Side-chain preferences of an antibody Fv modelled against RidA

The surface that this antibody Fv covers on its target, the enamine deaminase RidA from Alphaproteobacteria, has two main parts. One is a loop near the N-terminus that presents a tryptophan between a glutamate and a proline. The other is a helical stretch with its flanking loops, where nonpolar and charged side chains lie close together.

Target sequence: MLKAVNAPGTEWPGLSQGVVMKGSGVFVSTGHVGTDASGEPIVSSLEDQVVAVFENLKATLAAADLDYSHVARMTCFVSNFEPETLAAIRKVRANYWNQECPPSSVMVQAALYDPRLVLEAEVIAVVP

Starting Fv: VH: EVQLVQSGAEVKKPGSSVKVSCKASGGTSSNYFISWVRQAPGQGLEWMGVIFIKSGSANYAQKFQGRVTITADESTSTAYMELSSLRSEDTAVYYCARTLQGVETLVLGYWGQGTLVTVSS VL: NFMLTQPHSVSESPGKTVTISCTRSSGSLPFNPIQWYQQRPGSAPTTVIYEYTERASGVPDRFSGSIDSSSNSASLTISGLKTEDEADYYCQSYEFMVPVIVFGGGTKLTVL

Folding the sequences together gives this model.
Amino acid sequence: MLKAVNAPGTEWPGLSQGVVMKGSGVFVSTGHVGTDASGEPIVSSLEDQVVAVFENLKATLAAADLDYSHVARMTCFVSNFEPETLAAIRKVRANYWNQECPPSSVMVQAALYDPRLVLEAEVIAVVP
Amino acid sequence: EVQLVQSGAEVKKPGSSVKVSCKASGGTSSNYFISWVRQAPGQGLEWMGVIFIKSGSANYAQKFQGRVTITADESTSTAYMELSSLRSEDTAVYYCARTLQGVETLVLGYWGQGTLVTVSS
Amino acid sequence: NFMLTQPHSVSESPGKTVTISCTRSSGSLPFNPIQWYQQRPGSAPTTVIYEYTERASGVPDRFSGSIDSSSNSASLTISGLKTEDEADYYCQSYEFMVPVIVFGGGTKLTVL
Repeated sequence: MLKAVNAPGTEWPGLSQGVVMKGSGVFVSTGHVGTDASGEPIVSSLEDQVVAVFENLKATLAAADLDYSHVARMTCFVSNFEPETLAAIRKVRANYWNQECPPSSVMVQAALYDPRLVLEAEVIAVVP
Repeated sequence: EVQLVQSGAEVKKPGSSVKVSCKASGGTSSNYFISWVRQAPGQGLEWMGVIFIKSGSANYAQKFQGRVTITADESTSTAYMELSSLRSEDTAVYYCARTLQGVETLVLGYWGQGTLVTVSS
Repeated sequence: NFMLTQPHSVSESPGKTVTISCTRSSGSLPFNPIQWYQQRPGSAPTTVIYEYTERASGVPDRFSGSIDSSSNSASLTISGLKTEDEADYYCQSYEFMVPVIVFGGGTKLTVL
């Protein structure tokens, strides 16, 4: 079970300042990038690569019998920290996030291990 | 679909107060803000303040600090804006607007129909 | 603590293209997305563009948004102008992670 916690006056649309996890354990993922099944970066479009990041995370969550409704925290590492890139990431991410209890969120610029990669993301989730 | 329905037009005397309501319906999330925006005749949009419905936490534009009070009732999904010490220049259409569902920005995605408040002696 | 500056008015003929600018006086646009609203006479505003470039539901693709980080500005472009596009257009932004909203002064679009 997840509970969003915001100090008064710090509320923000689509994210939580903090999230309390109450369950049997905590799941922590590795960083996930926008690659196909063979491990090749998807370069057809920014949006396609970002979708692949969240689909790859979805598969990792599913392997633990979890889904995005269990996610308390997401950290995004973005190589091209431009307004259009950030907007595309948020647009795609909104299709996956729990809108009733949004995760806590960080998005920062970072160089990724392959220059074709735009996004690497990791999550922390509650185990019921 | 999200809809915002506001209370009806009001005529007020200088020095009095007005309280306008805004009821939100539809949508699947309770994690949203309601902003109050006014527009005097022939003028632009002027932001007054915002409230997070779930917590009742409000923030006000500096110009209205001390005269405006924004409150919410989460159980009815209703926000209220009260403006005190009314003057003739407070004559305006008062809008409520809600943040767009599924975004992480202060975008005003849904707008109420507006409430005309006329301040005259 | 910032202002959004728009031209007071713009006009153009049906079928042509118009661009309305919105310049932020301070702070970086990458952290403070620009939204655009249309308001026809006697009506409430409606959302046209959000997050610089994203069209709201039901908005025709002849409406587009763009950003120029070097000039700290955003633009609304309307191609194939129709008489029904005659309205006031407002840009809007906010301060980073602070629930405070700022509107531009508005731009009256006349379609002649």

Binder residues are marked HC (heavy chain) or LC (light chain), and unmarked residues belong to the target. Numbering runs sequentially along each chain rather than following an antibody scheme. All structures and outcomes here come from computed models of the complex, and none is measured.

In the starting model, HC Phe33, HC Leu106, LC Tyr94 and LC Met97 gather around the target's Trp12. HC Glu104 forms a salt bridge with Arg93, while LC CDR1 and CDR2 cover the patch at Phe81 and Pro83. Each variant is made from and compared with the incumbent, the best design up to that point.

1. The variant combining LC P30N, Y94R and P99S is a poorer predicted binder, and the starting design remains the incumbent. Before the edits, LC Pro30 rests on Pro83, LC Tyr94 lies against Trp12, and LC Pro99 grazes Gly9 and Trp12. The variant cannot be placed reliably on the target, so its contacts are unknown. Polar or charged groups may suit these ring surfaces badly, but no single edit can be blamed.

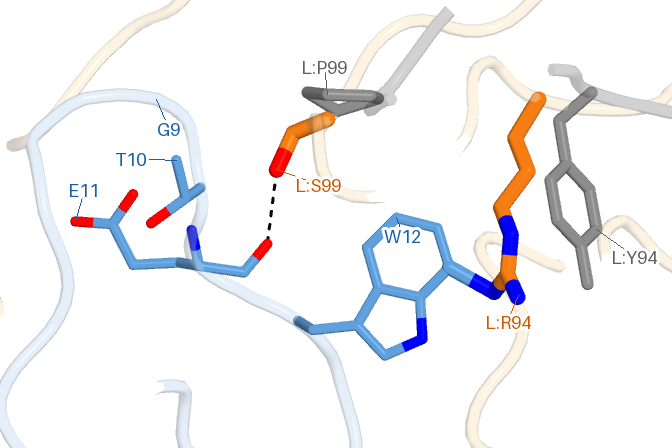
LC P99S and Y94R beside target Gly9, Thr10, Glu11 and Trp12, with old side chains in gray, new ones in orange and target residues in blue. In every panel, a dashed line is a polar contact in that particular model; some don't hold up in repeat predictions, and the text doesn't count them.

2. Together, HC N31W, F33H and E104L are predicted to be tolerated, but bring no gain and are not kept. HC Trp31 lies against Gln99 and Glu100, replacing a hydrogen bond to the Gln99 backbone. HC His33 retains Pro13 but loses Glu11 and Trp12. HC Leu104 gives up the Arg93 salt bridge and the hydrogen bond to Trp12, and sits against Gly14, Ala94 and Gln99. New packing may roughly offset what is lost.

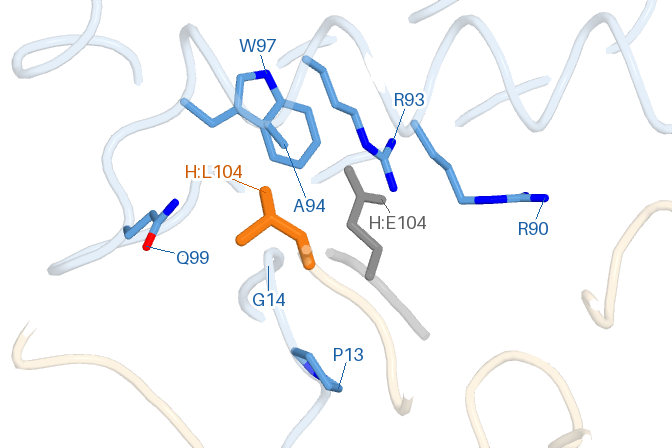
HC E104L among target residues including Gly14, Arg90, Arg93, Ala94 and Gln99.

3. HC T28G with LC P30Y and Y94T gives a better predicted binder, which becomes the incumbent. Where LC Pro30 meets only Pro83, the tyrosine extends across Phe81, Glu82 and Pro83 and hydrogen-bonds to the backbone of the first two. LC Thr94 still contacts Trp12 despite its smaller size. HC Gly28 drops a marginal contact with Glu100, which gains a hydrogen bond from HC Ser29, and LC Ile67 now reaches Glu84. Any of the three edits could contribute to the gain.

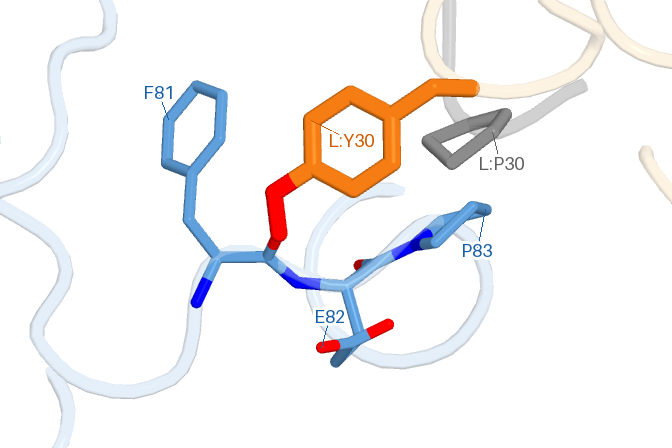
LC P30Y beside target Phe81, Glu82 and Pro83.

4. LC V98L, in CDR3, is predicted to be neutral, and the incumbent stands. Valine and leucine alike only brush Trp12, so the extra carbon apparently finds little to bury.

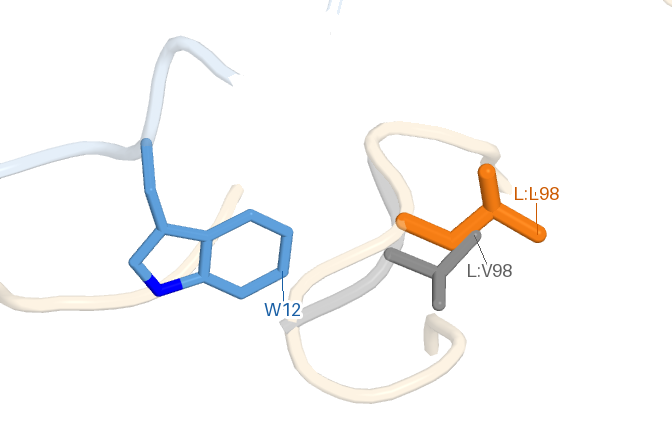
LC V98L beside target Trp12.

5. The combination of HC F33R, F52I and V103Y is predicted to be severely damaging and is set aside. In the incumbent, HC Phe33 spans Glu11, Trp12 and Pro13, HC Phe52 leans on Glu11, and HC Val103 skims Pro13 and Gly14. No trustworthy arrangement emerges for the variant complex. Removing two aromatic rings from the N-terminal loop's contact surface is a plausible cause, although the bulkier HC Tyr103 may also interfere.

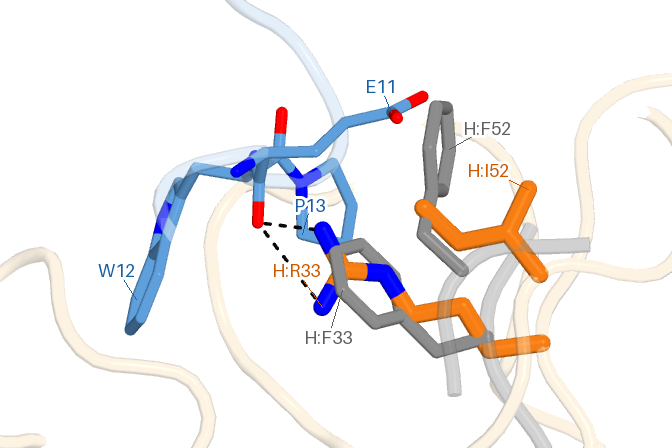
HC F33R and F52I beside target Glu11, Trp12 and Pro13.

6. HC E104D with LC Y52F and M97F yields a poorer predicted binder, leaving the incumbent in place. The shorter HC Asp104 preserves the incumbent's salt bridges to Arg90 and Arg93 and its backbone hydrogen bond to Trp12, while exchanging Trp97 for Leu15. LC Phe52 loses steady contact with Pro83, and LC Phe97 adds Gln17 to Trp12 and Leu15. With so much preserved, the contacts offer no clear explanation for the decline.

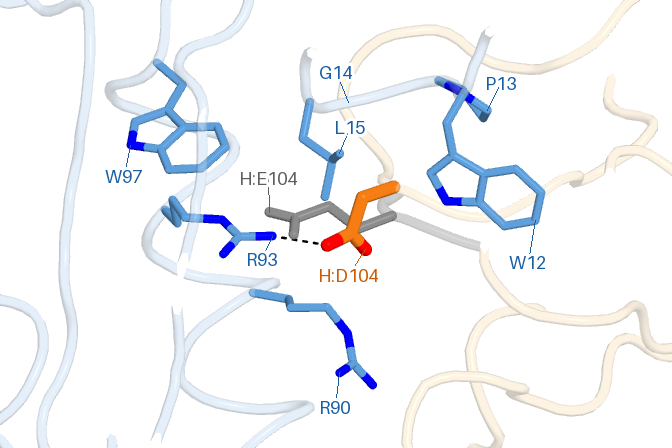
HC E104D among target residues including Trp12, Leu15, Arg90, Arg93 and Trp97.

7. LC Y30A is predicted to be advantageous and is carried forward. Alanine surrenders the tyrosine's packing and hydrogen bonds at Phe81 and Glu82, but keeps Pro83, and its own backbone now hydrogen-bonds to Arg90. LC Phe96 also comes against Trp12. A small side chain may let LC CDR1 settle closer to the helix, a fit that seems worth more than the tyrosine's wider reach.

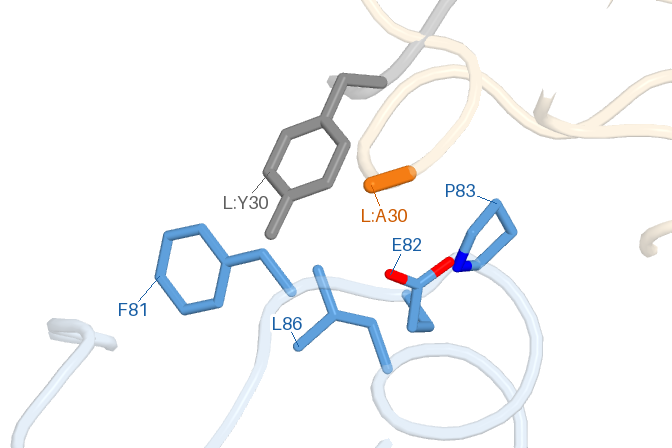
LC Y30A beside target Phe81, Glu82, Pro83 and Leu86.

8. HC L106V, in CDR3, makes a poorer predicted binder, so leucine stays. Valine still meets Trp12 and Pro13, but contacts shift elsewhere. The hydrogen bonds from HC Asn31 to Glu100 and from LC Ala30 to Arg90 disappear, as does the contact of LC Phe96 with Trp12. New packing by HC Glu104 on Trp97 and LC Pro99 on Trp12 does not appear to compensate. The shorter, β-branched side chain may alter how the whole Fv sits.

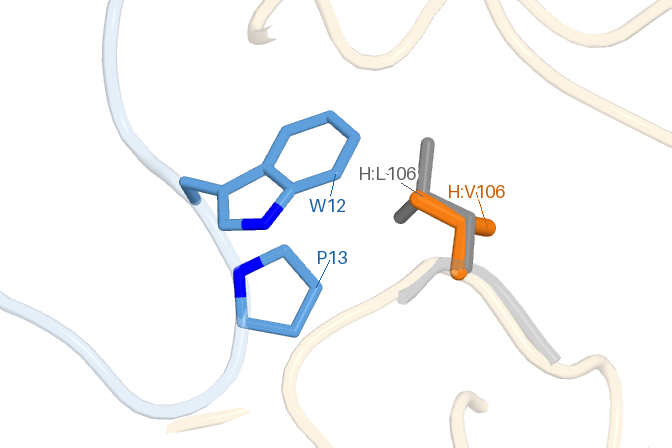
HC L106V beside target Trp12 and Pro13.

9. The CDR1 edit LC F31I is predicted to be damaging and is not retained. The phenylalanine ring lies against Phe81 and Leu86, whereas isoleucine holds no consistent contact. LC Ala30 also loses its hydrogen bond to Arg90, and LC Phe96 leaves Trp12. Hydrophobicity alone thus seems insufficient here, and the ring's reach and flat face probably matter.

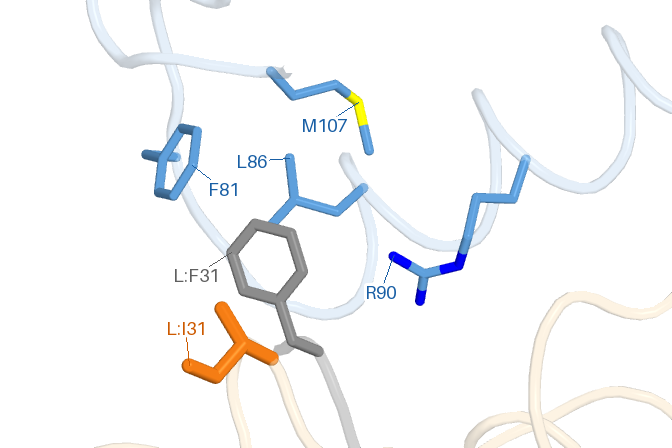
LC F31I among target Phe81, Leu86, Arg90 and Met107.

10. With LC Y52M, in CDR2, the Fv is a better predicted binder and becomes the new incumbent. Tyrosine contacts Pro83 and Ala87, yet methionine has no stable partner on the target, and the only gain is LC Leu29 against Pro83. Removing the rigid ring may give neighbouring LC CDR1 room to fit, though the contacts alone do not establish this.

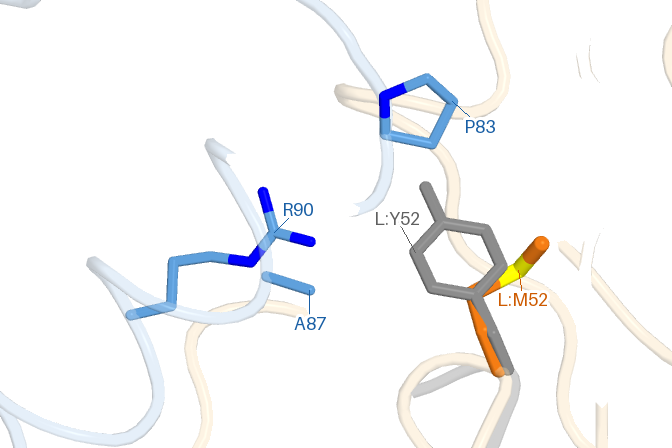
LC Y52M beside target Pro83, Ala87 and Arg90.

11. HC V103L, in CDR3, produces a poorer predicted binder, and valine is kept. A faint contact with Pro13 and Gly14 gives way to an equally faint one with Arg90. So small a change at the interface does not account for the loss.

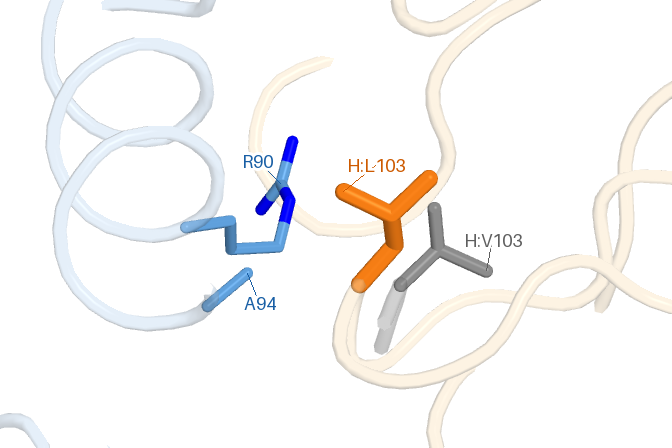
HC V103L beside target Arg90 and Ala94.

12. LC V98L, now made in the current incumbent, is again predicted to be tolerated without benefit and is not adopted. Either side chain stays at the fringe of Trp12, consistent with a peripheral position in both backgrounds.

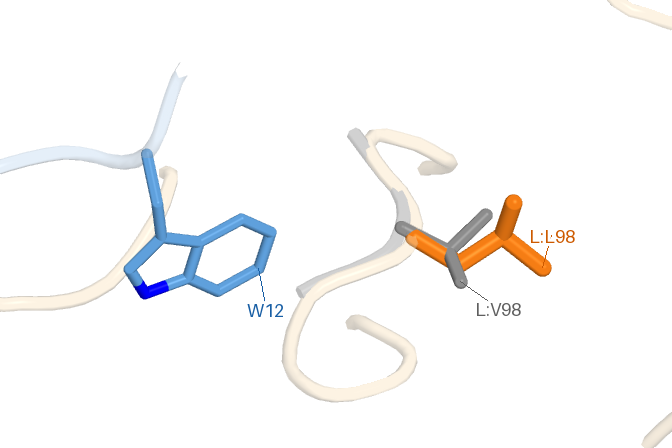
LC V98L shown with target Trp12.

13. LC L29M, in CDR1, leaves predicted binding about the same, and the incumbent is unchanged. Methionine takes over leucine's contact with Pro83. LC Phe31 gains Met107 and LC Phe96 gains Leu15, while LC Ala30 parts from Pro83. Either nonpolar side chain appears able to cover the proline.

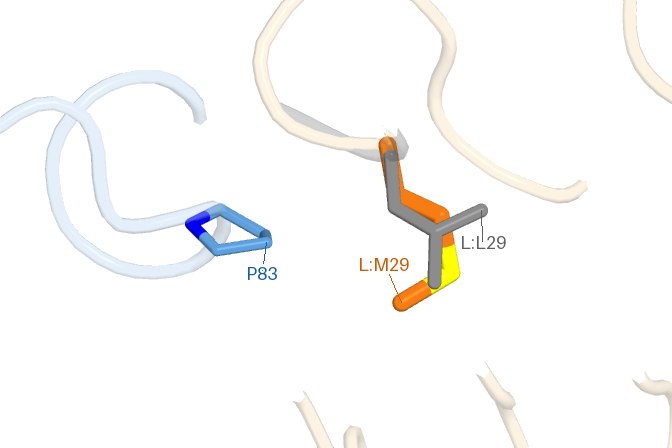
LC L29M beside target Pro83.

14. The variant carrying HC S57M, HC L106P and LC E54R is a far poorer predicted binder and is discarded. HC Met57 lies against Pro8 and Gly9 but lacks serine's hydrogen bonds to Glu11 and the Gly9 backbone. HC Pro106 keeps Trp12 and Pro13, although proline may constrain the loop. LC Arg54 replaces a salt bridge to Lys91 with a meeting of like charges. Elsewhere, the LC Glu51 salt bridge to Arg90 and the HC hydrogen bonds to Glu100 vanish, while new hydrogen bonds form to Gln99 and Glu84. Lost polar complementarity is a likely contributor, but the edits' effects cannot be separated.

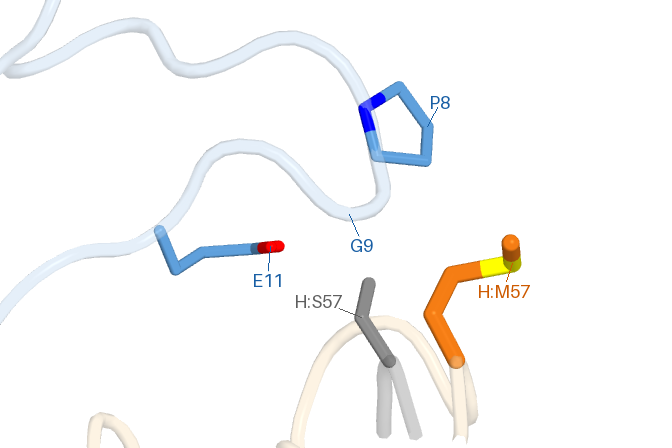
HC S57M beside target Pro8, Gly9 and Glu11.

The best design overall is variant 10, which differs from the start by HC T28G and LC P30A, Y52M and Y94T. It is a far better predicted binder than the starting Fv, and its interface is modelled with confidence.

Final Fv: VH: EVQLVQSGAEVKKPGSSVKVSCKASGGGSSNYFISWVRQAPGQGLEWMGVIFIKSGSANYAQKFQGRVTITADESTSTAYMELSSLRSEDTAVYYCARTLQGVETLVLGYWGQGTLVTVSS VL: NFMLTQPHSVSESPGKTVTISCTRSSGSLAFNPIQWYQQRPGSAPTTVIYEMTERASGVPDRFSGSIDSSSNSASLTISGLKTEDEADYYCQSTEFMVPVIVFGGGTKLTVL

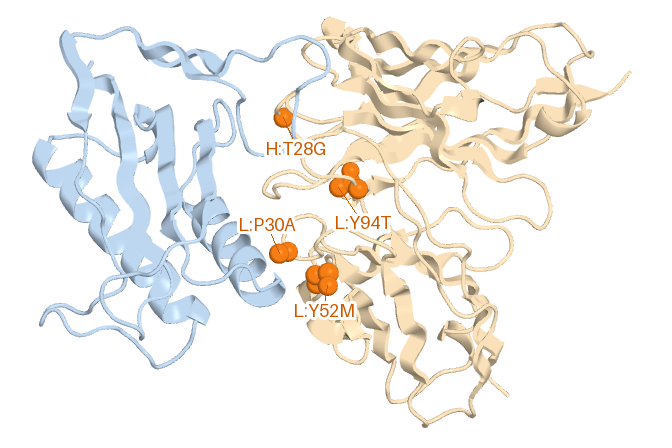
The final complex, with the target in pale blue, the binder in pale orange and side chains that differ from the start as orange spheres.

At the target's N-terminal loop, the predictions favor a largely nonpolar enclosure for Trp12 and Pro13, built from HC Phe33 and Leu106 and LC Thr94, Phe96 and Met97. HC Phe52 lies against Glu11, with the small hydroxyl side chains of HC Ser55 and Ser57 supplying hydrogen bonds. Along the helix, the favored design places acids opposite basic residues: LC Glu51 at Arg90, LC Glu54 at Lys91 and HC Glu104 at Arg93. These pairings are not tested singly, and the last can be lost without net cost alongside other edits.

Around Phe81, Pro83 and Leu86, the predictions favor a small alanine at LC 30, an aromatic ring at LC 31, leucine or methionine at LC 29, and flexible methionine over tyrosine at LC 52. They argue against shortening HC Leu106 to valine, enlarging HC Val103 to leucine or replacing LC Phe31 with isoleucine. Less certainly, because the evidence comes from combined edits, they also disfavor arginine beside Trp12 or opposite Lys91.